Target, the C1q domain-containing protein from Mytilus galloprovincialis: MKMHSMCAFTLLFFSSSCLSANMDDSDKGKILELERKVVMMSDLYEEVMRSKTRIEELERKVQECSCSATHKRLLIPNTNPSLHIAFDAMISGSRDYVGHADVTIVFDEVLTNRGDAYQKDIGLFIAPVTGTYLFSWTIRSDSGSSFVSGLFVNGIRKVALHTDGSAQRILVPVATKTAILDLDVNDHVFIKAIGTITRGLLLSDINGHSSFAGTLLFTN

Starting minibinder: MSEEKRERNVRELREYFEMMKNQDDKTKQKVLDSIKQRAVRLPEDEIPEFLRLEFEVGSQVEEASQ

Co-folded model of the target and the binder:
Amino acid sequence: MKMHSMCAFTLLFFSSSCLSANMDDSDKGKILELERKVVMMSDLYEEVMRSKTRIEELERKVQECSCSATHKRLLIPNTNPSLHIAFDAMISGSRDYVGHADVTIVFDEVLTNRGDAYQKDIGLFIAPVTGTYLFSWTIRSDSGSSFVSGLFVNGIRKVALHTDGSAQRILVPVATKTAILDLDVNDHVFIKAIGTITRGLLLSDINGHSSFAGTLLFTN
Amino acid sequence: MSEEKRERNVRELREYFEMMKNQDDKTKQKVLDSIKQRAVRLPEDEIPEFLRLEFEVGSQVEEASQ
């Protein structure tokens, strides 16, 4: 069993400490800590491999149900209901990202969070199922600003948005971008400010909110 | 795993551990579970290295906060 072999192999490599009874207590303490870490890593690896095997088995069973023409199975409603996954969040107040590297914008005030896929305290959407999703974000910035943001999936920028209020405009600029993306289960989606090229504040108040929203459109 | 992919993984993992650093246990567990489940989808020969990186990066962020 690959999972079993990796666990035993890892433990053998990291628990090589039985070589000398003359080691001082500090060295013995370090060896015991390393052994604890090896056990923790081995346990995590076993859990991941067990989960992988279980998921593959469940996917095979689902495919067999789809391909099998048993009338009783086909007549029973799918107990996996259409997941209602949608969120809409906005920012409570102004934010300053100028001069910083890419920083996650935390839309901390939630209007809707069906499926609990949006983590408001860190500004992170975690896709609960594989499927096609729609995201939209709106950035309002102060007068004369040039605010650059982007949508990131698993740390990779997919789409950028420039909210440009160049000096020839006295109005507070606002811009919205929509992205439709195919995601795998547990993909991470978040909006970042690109602070090294942003000039001006992000604004969000009762007169106009900066916001981030998304919904599952369909599963694949 | 290619060196470019390894460097991306390290950067991504560090960002997630920094995000979690001052969060409650519920939020931390959600993020950790999502990272683990993404590891499940890796090719089998990449899983040990990814988990090693997760452990190393998590330890570095934890030690830096002490």

All structures and effects on binding here are a model's predictions, not measurements.

## Mutant 1

Q: Would the binder's Val40Met mutant be preferred over the starting design for engaging the target?

A: Yes, it is predicted to bind better, and is kept. The starting design has no reliable placement, whereas Met40, in helix 2, rests against target Ser51 and Lys52. Its longer, flexible side chain may reach a surface that valine cannot.

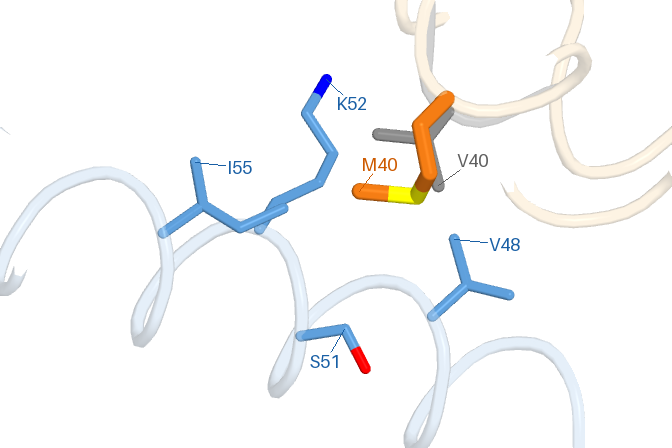
Val40Met beside target Val48, Ser51, Lys52 and Ile55, with the old side chain gray, the new orange and target residues blue. These views use one predicted model apiece and draw its polar contacts as dashes; some don't hold up in repeat predictions, and the text doesn't count them.

## Mutant 2

Q: Should Lys30Arg, in helix 2, be avoided?

A: No, it greatly boosts predicted binding and is carried forward. Arg30 keeps lysine's hydrogen bond to the backbone of target Asp116 but packs against Ile126 instead of Gln119, perhaps because its flat guanidinium group suits a nonpolar surface. The binder also shifts: its Lys5 meets target Ile156 and its Glu12 meets Asn154 and Gly155, while its Tyr16 and Glu44 leave target His188 and Met49, respectively.

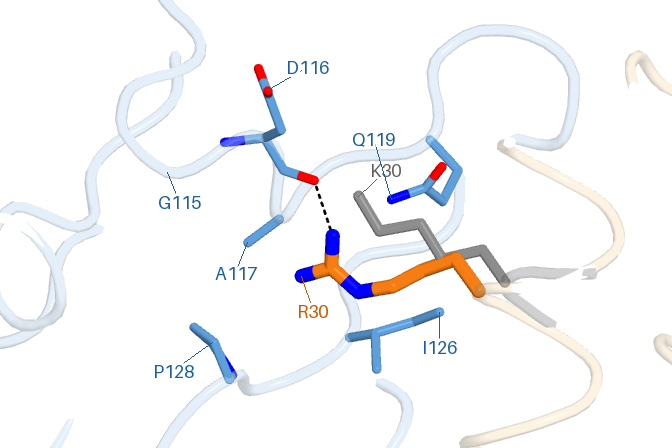
Lys30Arg with target Gly115, Asp116, Ala117, Gln119, Ile126 and Pro128.

## Mutant 3

Q: Which word fits binding after Lys26His, in helix 2: stronger or weaker?

A: Much weaker, the model predicts. Lys26 forms a salt bridge with target Asp116, and with histidine the binder finds no convincing position. Shorter and mostly uncharged, histidine probably cannot sustain that pairing.

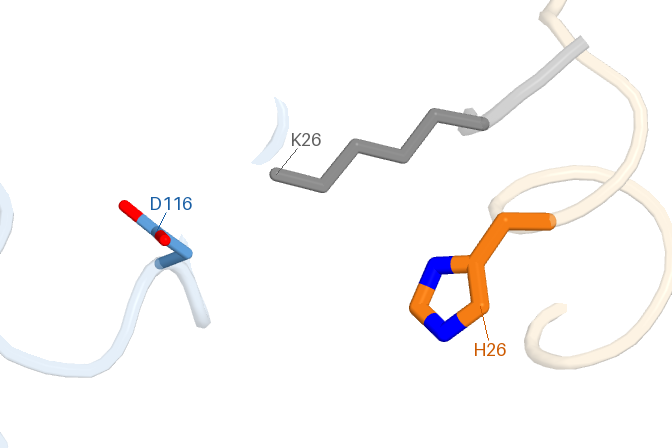
Lys26His beside target Asp116.

## Mutant 4

Q: Will the target be bound less tightly after Asp33Leu, in helix 2?

A: No, tighter binding is predicted, and this becomes the best design so far. Neither side chain consistently touches the target, so contacts do not explain the gain. Leucine's greater preference for helices might steady helix 2.

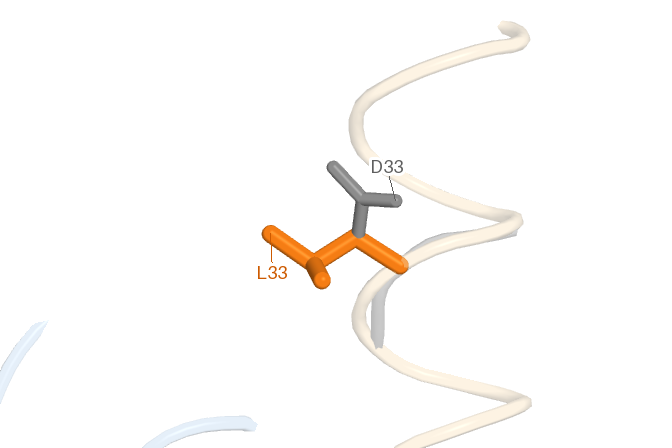
Asp33Leu, with no target residue close enough to draw.

## Mutant 5

Q: Would Tyr16Leu, in helix 1, be preferred over the best design so far?

A: No, its computed binding is far worse. Tyr16 hydrogen-bonds to target Thr104 and lies against Ile122, Leu124 and Phe190. Leucine touches target Leu124, His188 and Phe190 but loses Thr104 and Ile122, suggesting that the ring's reach and its hydroxyl matter. Binder Asn9 also loses its bond to target Asn154, and binder Glu12 trades His188 for the Gly155 backbone.

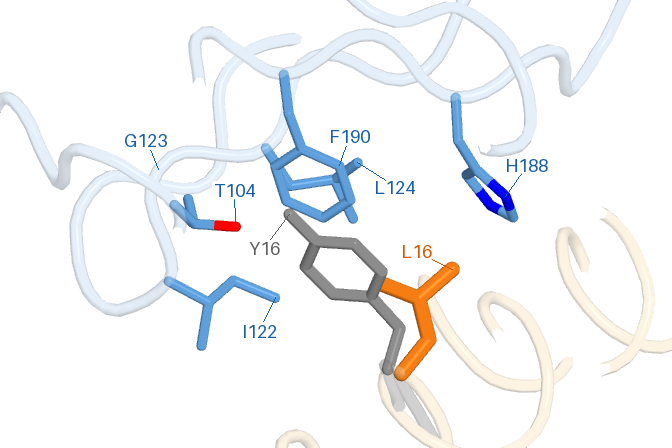
Tyr16Leu with target Thr104, Ile122, Gly123, Leu124, His188 and Phe190.

## Mutant 6

Q: Should Glu63Lys, in helix 3, be avoided?

A: Not necessarily; it is predicted to be about neutral, and is not kept. Neither residue makes lasting contact with the target, which may be why reversing the charge matters little.

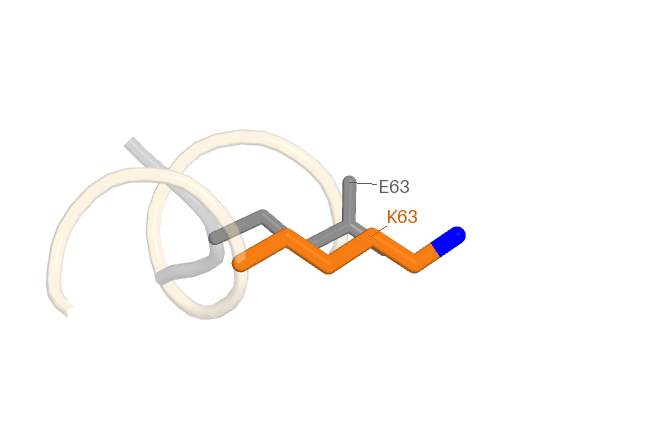
Glu63Lys, with the old binder laid onto the new pose and no target residue nearby.

## Mutant 7

Q: Is binding stronger or weaker with Arg38Ile, in helix 2?

A: Far weaker, as modelled. Arg38 hydrogen-bonds to target Asn154 and His188 and leans on Asn154 and Asn186. Isoleucine's side chain cannot donate hydrogen bonds, a likely reason the binder no longer docks reliably.

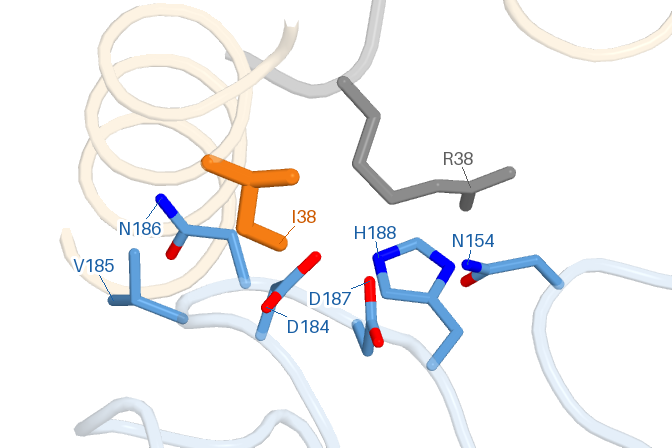
Arg38Ile laid onto the earlier pose, with target Asn154 and Asp184 through His188.

## Mutant 8

Q: Will the target be held less tightly after Gln60Asp, in helix 3?

A: No, about equally tightly in the prediction. Neither glutamine nor aspartate steadily engages the target, so there seems little to gain or lose. Gln60 stays.

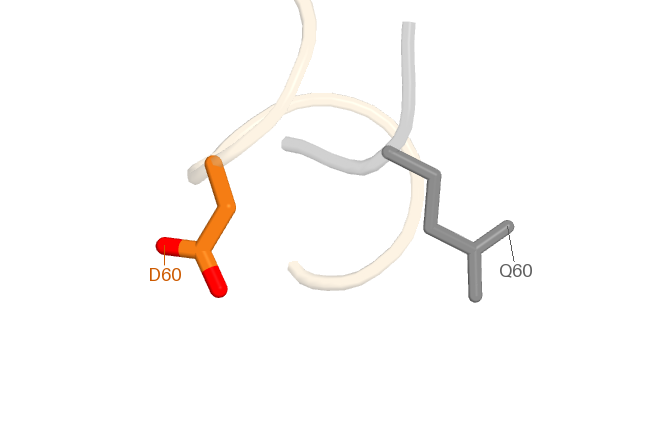
Gln60Asp, with the old binder laid onto the new pose and no target residue nearby.

## Mutant 9

Q: Would the loop substitution Gln23Lys be preferred for engaging the target?

A: No, the best design so far is expected to bind far better. Gln23 sits against target Ile122, whereas lysine only grazes Asp121 and Ile122. Binder Arg8 also leaves target Ile156, and binder Asp24 approaches target Asp121. Looser packing may be responsible, perhaps compounded by repulsion between those aspartates.

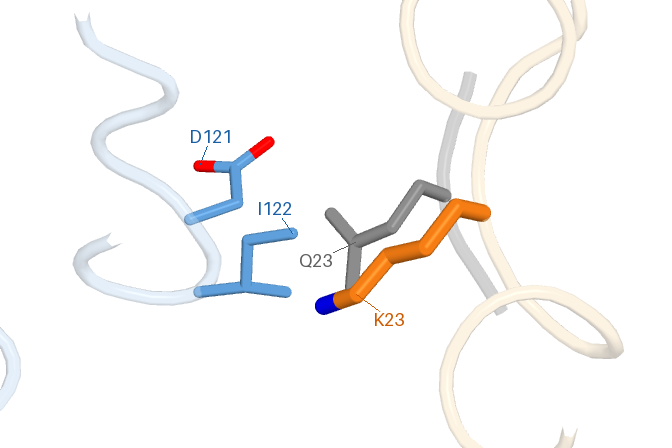
Gln23Lys beside target Asp121 and Ile122.

## Mutant 10

Q: Should Glu12Asn, in helix 1, be avoided?

A: Yes, predicted binding drops sharply. Glu12 fits against target Asn154, Gly155, His188 and Phe190 and hydrogen-bonds to His188. Asparagine leaves the binder's placement uncertain, possibly because it lacks glutamate's reach and charge.

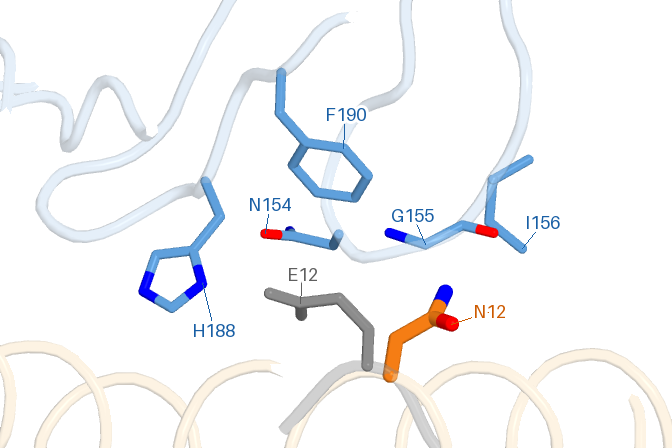
Glu12Asn laid onto the earlier pose, with target Asn154, Gly155, Ile156, His188 and Phe190.

## Mutant 11

Q: Which describes binding with Gln23Thr, in the loop: stronger or weaker?

A: Weaker, by a wide predicted margin. Like lysine, threonine merely brushes target Asp121 and Ile122, suggesting that glutamine's fit against Ile122 matters. The binder shifts, bonding its Glu15 and Tyr16 to target Thr104 and His188, while its Lys5 and Arg8 leave Ile156 and its Asn9 loses the Asn154 backbone.

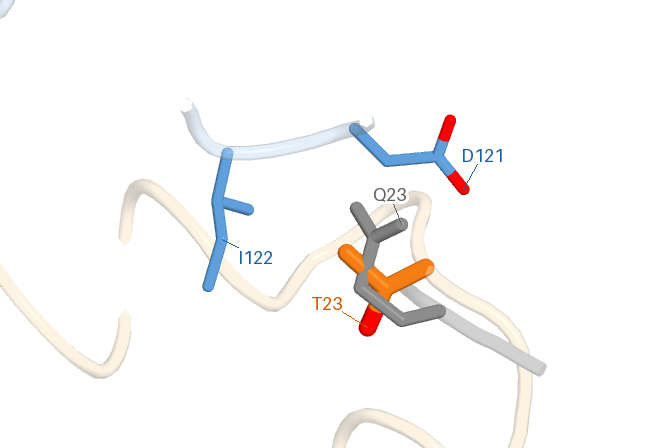
Gln23Thr beside target Asp121 and Ile122.

## Mutant 12

Q: Will the target be bound less tightly after Arg30Asn, in helix 2?

A: Yes, much less tightly in the model. In the best design so far, Arg30 covers target Ile126 and now hydrogen-bonds to Asn186. Asparagine bonds to target Gln119 instead, and binder Asn9 loses the Asn154 backbone. Lysine also misses Ile126, so that packing may be arginine's advantage.

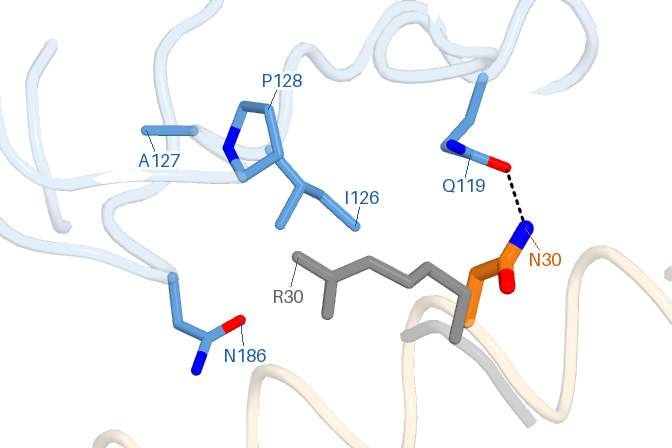
Arg30Asn with target Gln119, Ile126, Ala127, Pro128 and Asn186.

## Mutant 13

Q: Would Arg38His, in helix 2, be preferred over the best design so far?

A: No, it is predicted to bind far worse. As with isoleucine, no dependable pose emerges. Histidine can form hydrogen bonds, so bridging target Asn154 and His188 probably also takes arginine's length or charged tip.

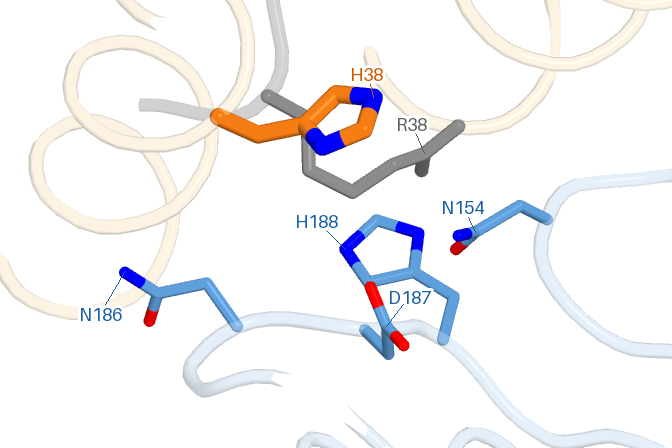
Arg38His laid onto the earlier pose, with target Asn154, Asn186, Asp187 and His188.

## Mutant 14

Q: Should Arg41Ile, in helix 2, be avoided?

A: Yes, computed binding falls steeply. Arg41 forms a salt bridge with target Asp187 and a hydrogen bond to the Val185 backbone. A nonpolar side chain offers neither, which plausibly explains why the mutant has no settled position.

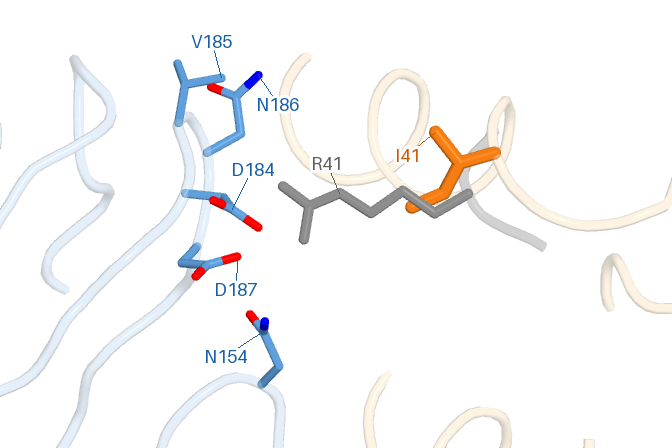
Arg41Ile with target Asn154 and Asp184 through Asp187.

## Mutant 15

Q: Does Ser34Tyr, in helix 2, make binding stronger or weaker?

A: Much weaker, by prediction. Ser34 nestles among target Ile126, Asn186 and His188, hydrogen-bonding to His188. Tyrosine is probably too bulky for this space: the binder adopts a different pose, with Tyr34 against target Ile122.

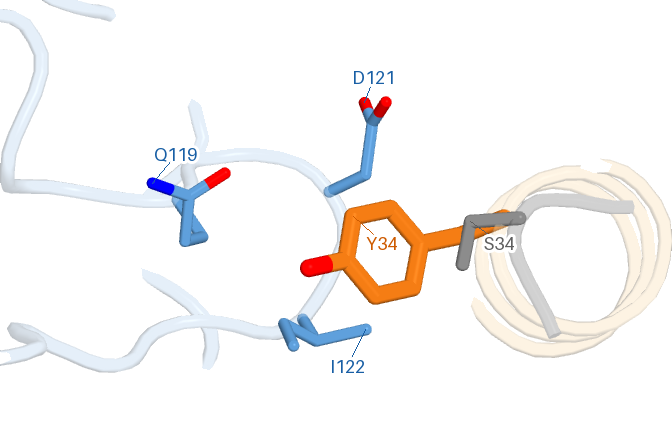
Ser34Tyr, with the old binder laid onto the new pose beside target Gln119, Asp121 and Ile122.

## What the predictions favor

The best design overall, Lys30Arg+Asp33Leu+Val40Met, has a confidently modelled interface and is predicted to bind far better than the start: MSEEKRERNVRELREYFEMMKNQDDKTKQRVLLSIKQRAMRLPEDEIPEFLRLEFEVGSQVEEASQ

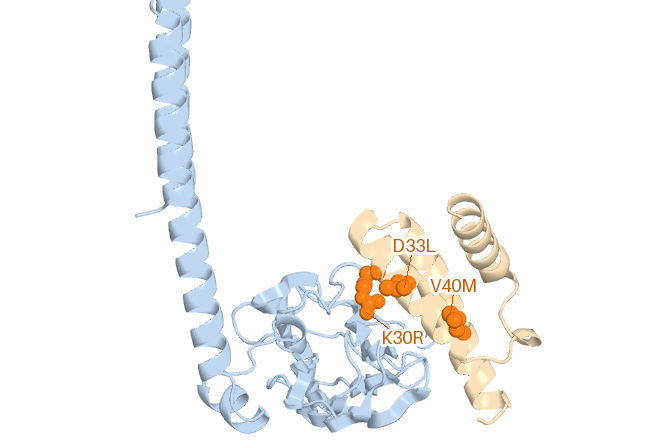
The final complex, with the target pale blue, the binder pale orange and substituted side chains as orange spheres.

Binder helices 1 and 2 carry the interface. In helix 1, the predictions favor a long acidic side chain at 12 for target His188 and a hydroxyl-bearing aromatic at 16 for Thr104 and its nonpolar neighbors. Loop position 23 does best with glutamine against target Ile122.

In helix 2, they favor a small polar residue at 34 and long, positive side chains around it: Lys26 for target Asp116, Arg30 for Ile126 and Asn186, Arg38 for Asn154 and His188, and Arg41 for Asp187. Binder Leu33 and Met40 are favored too, although neither steadily touches the target in the final complex.

Charge changes at binder positions 60 and 63 appear tolerated. The predictions argue against adding bulk at 34, removing the ring at 16, or replacing the long charged residues at 12, 26, 30, 38 and 41 with shorter, neutral ones.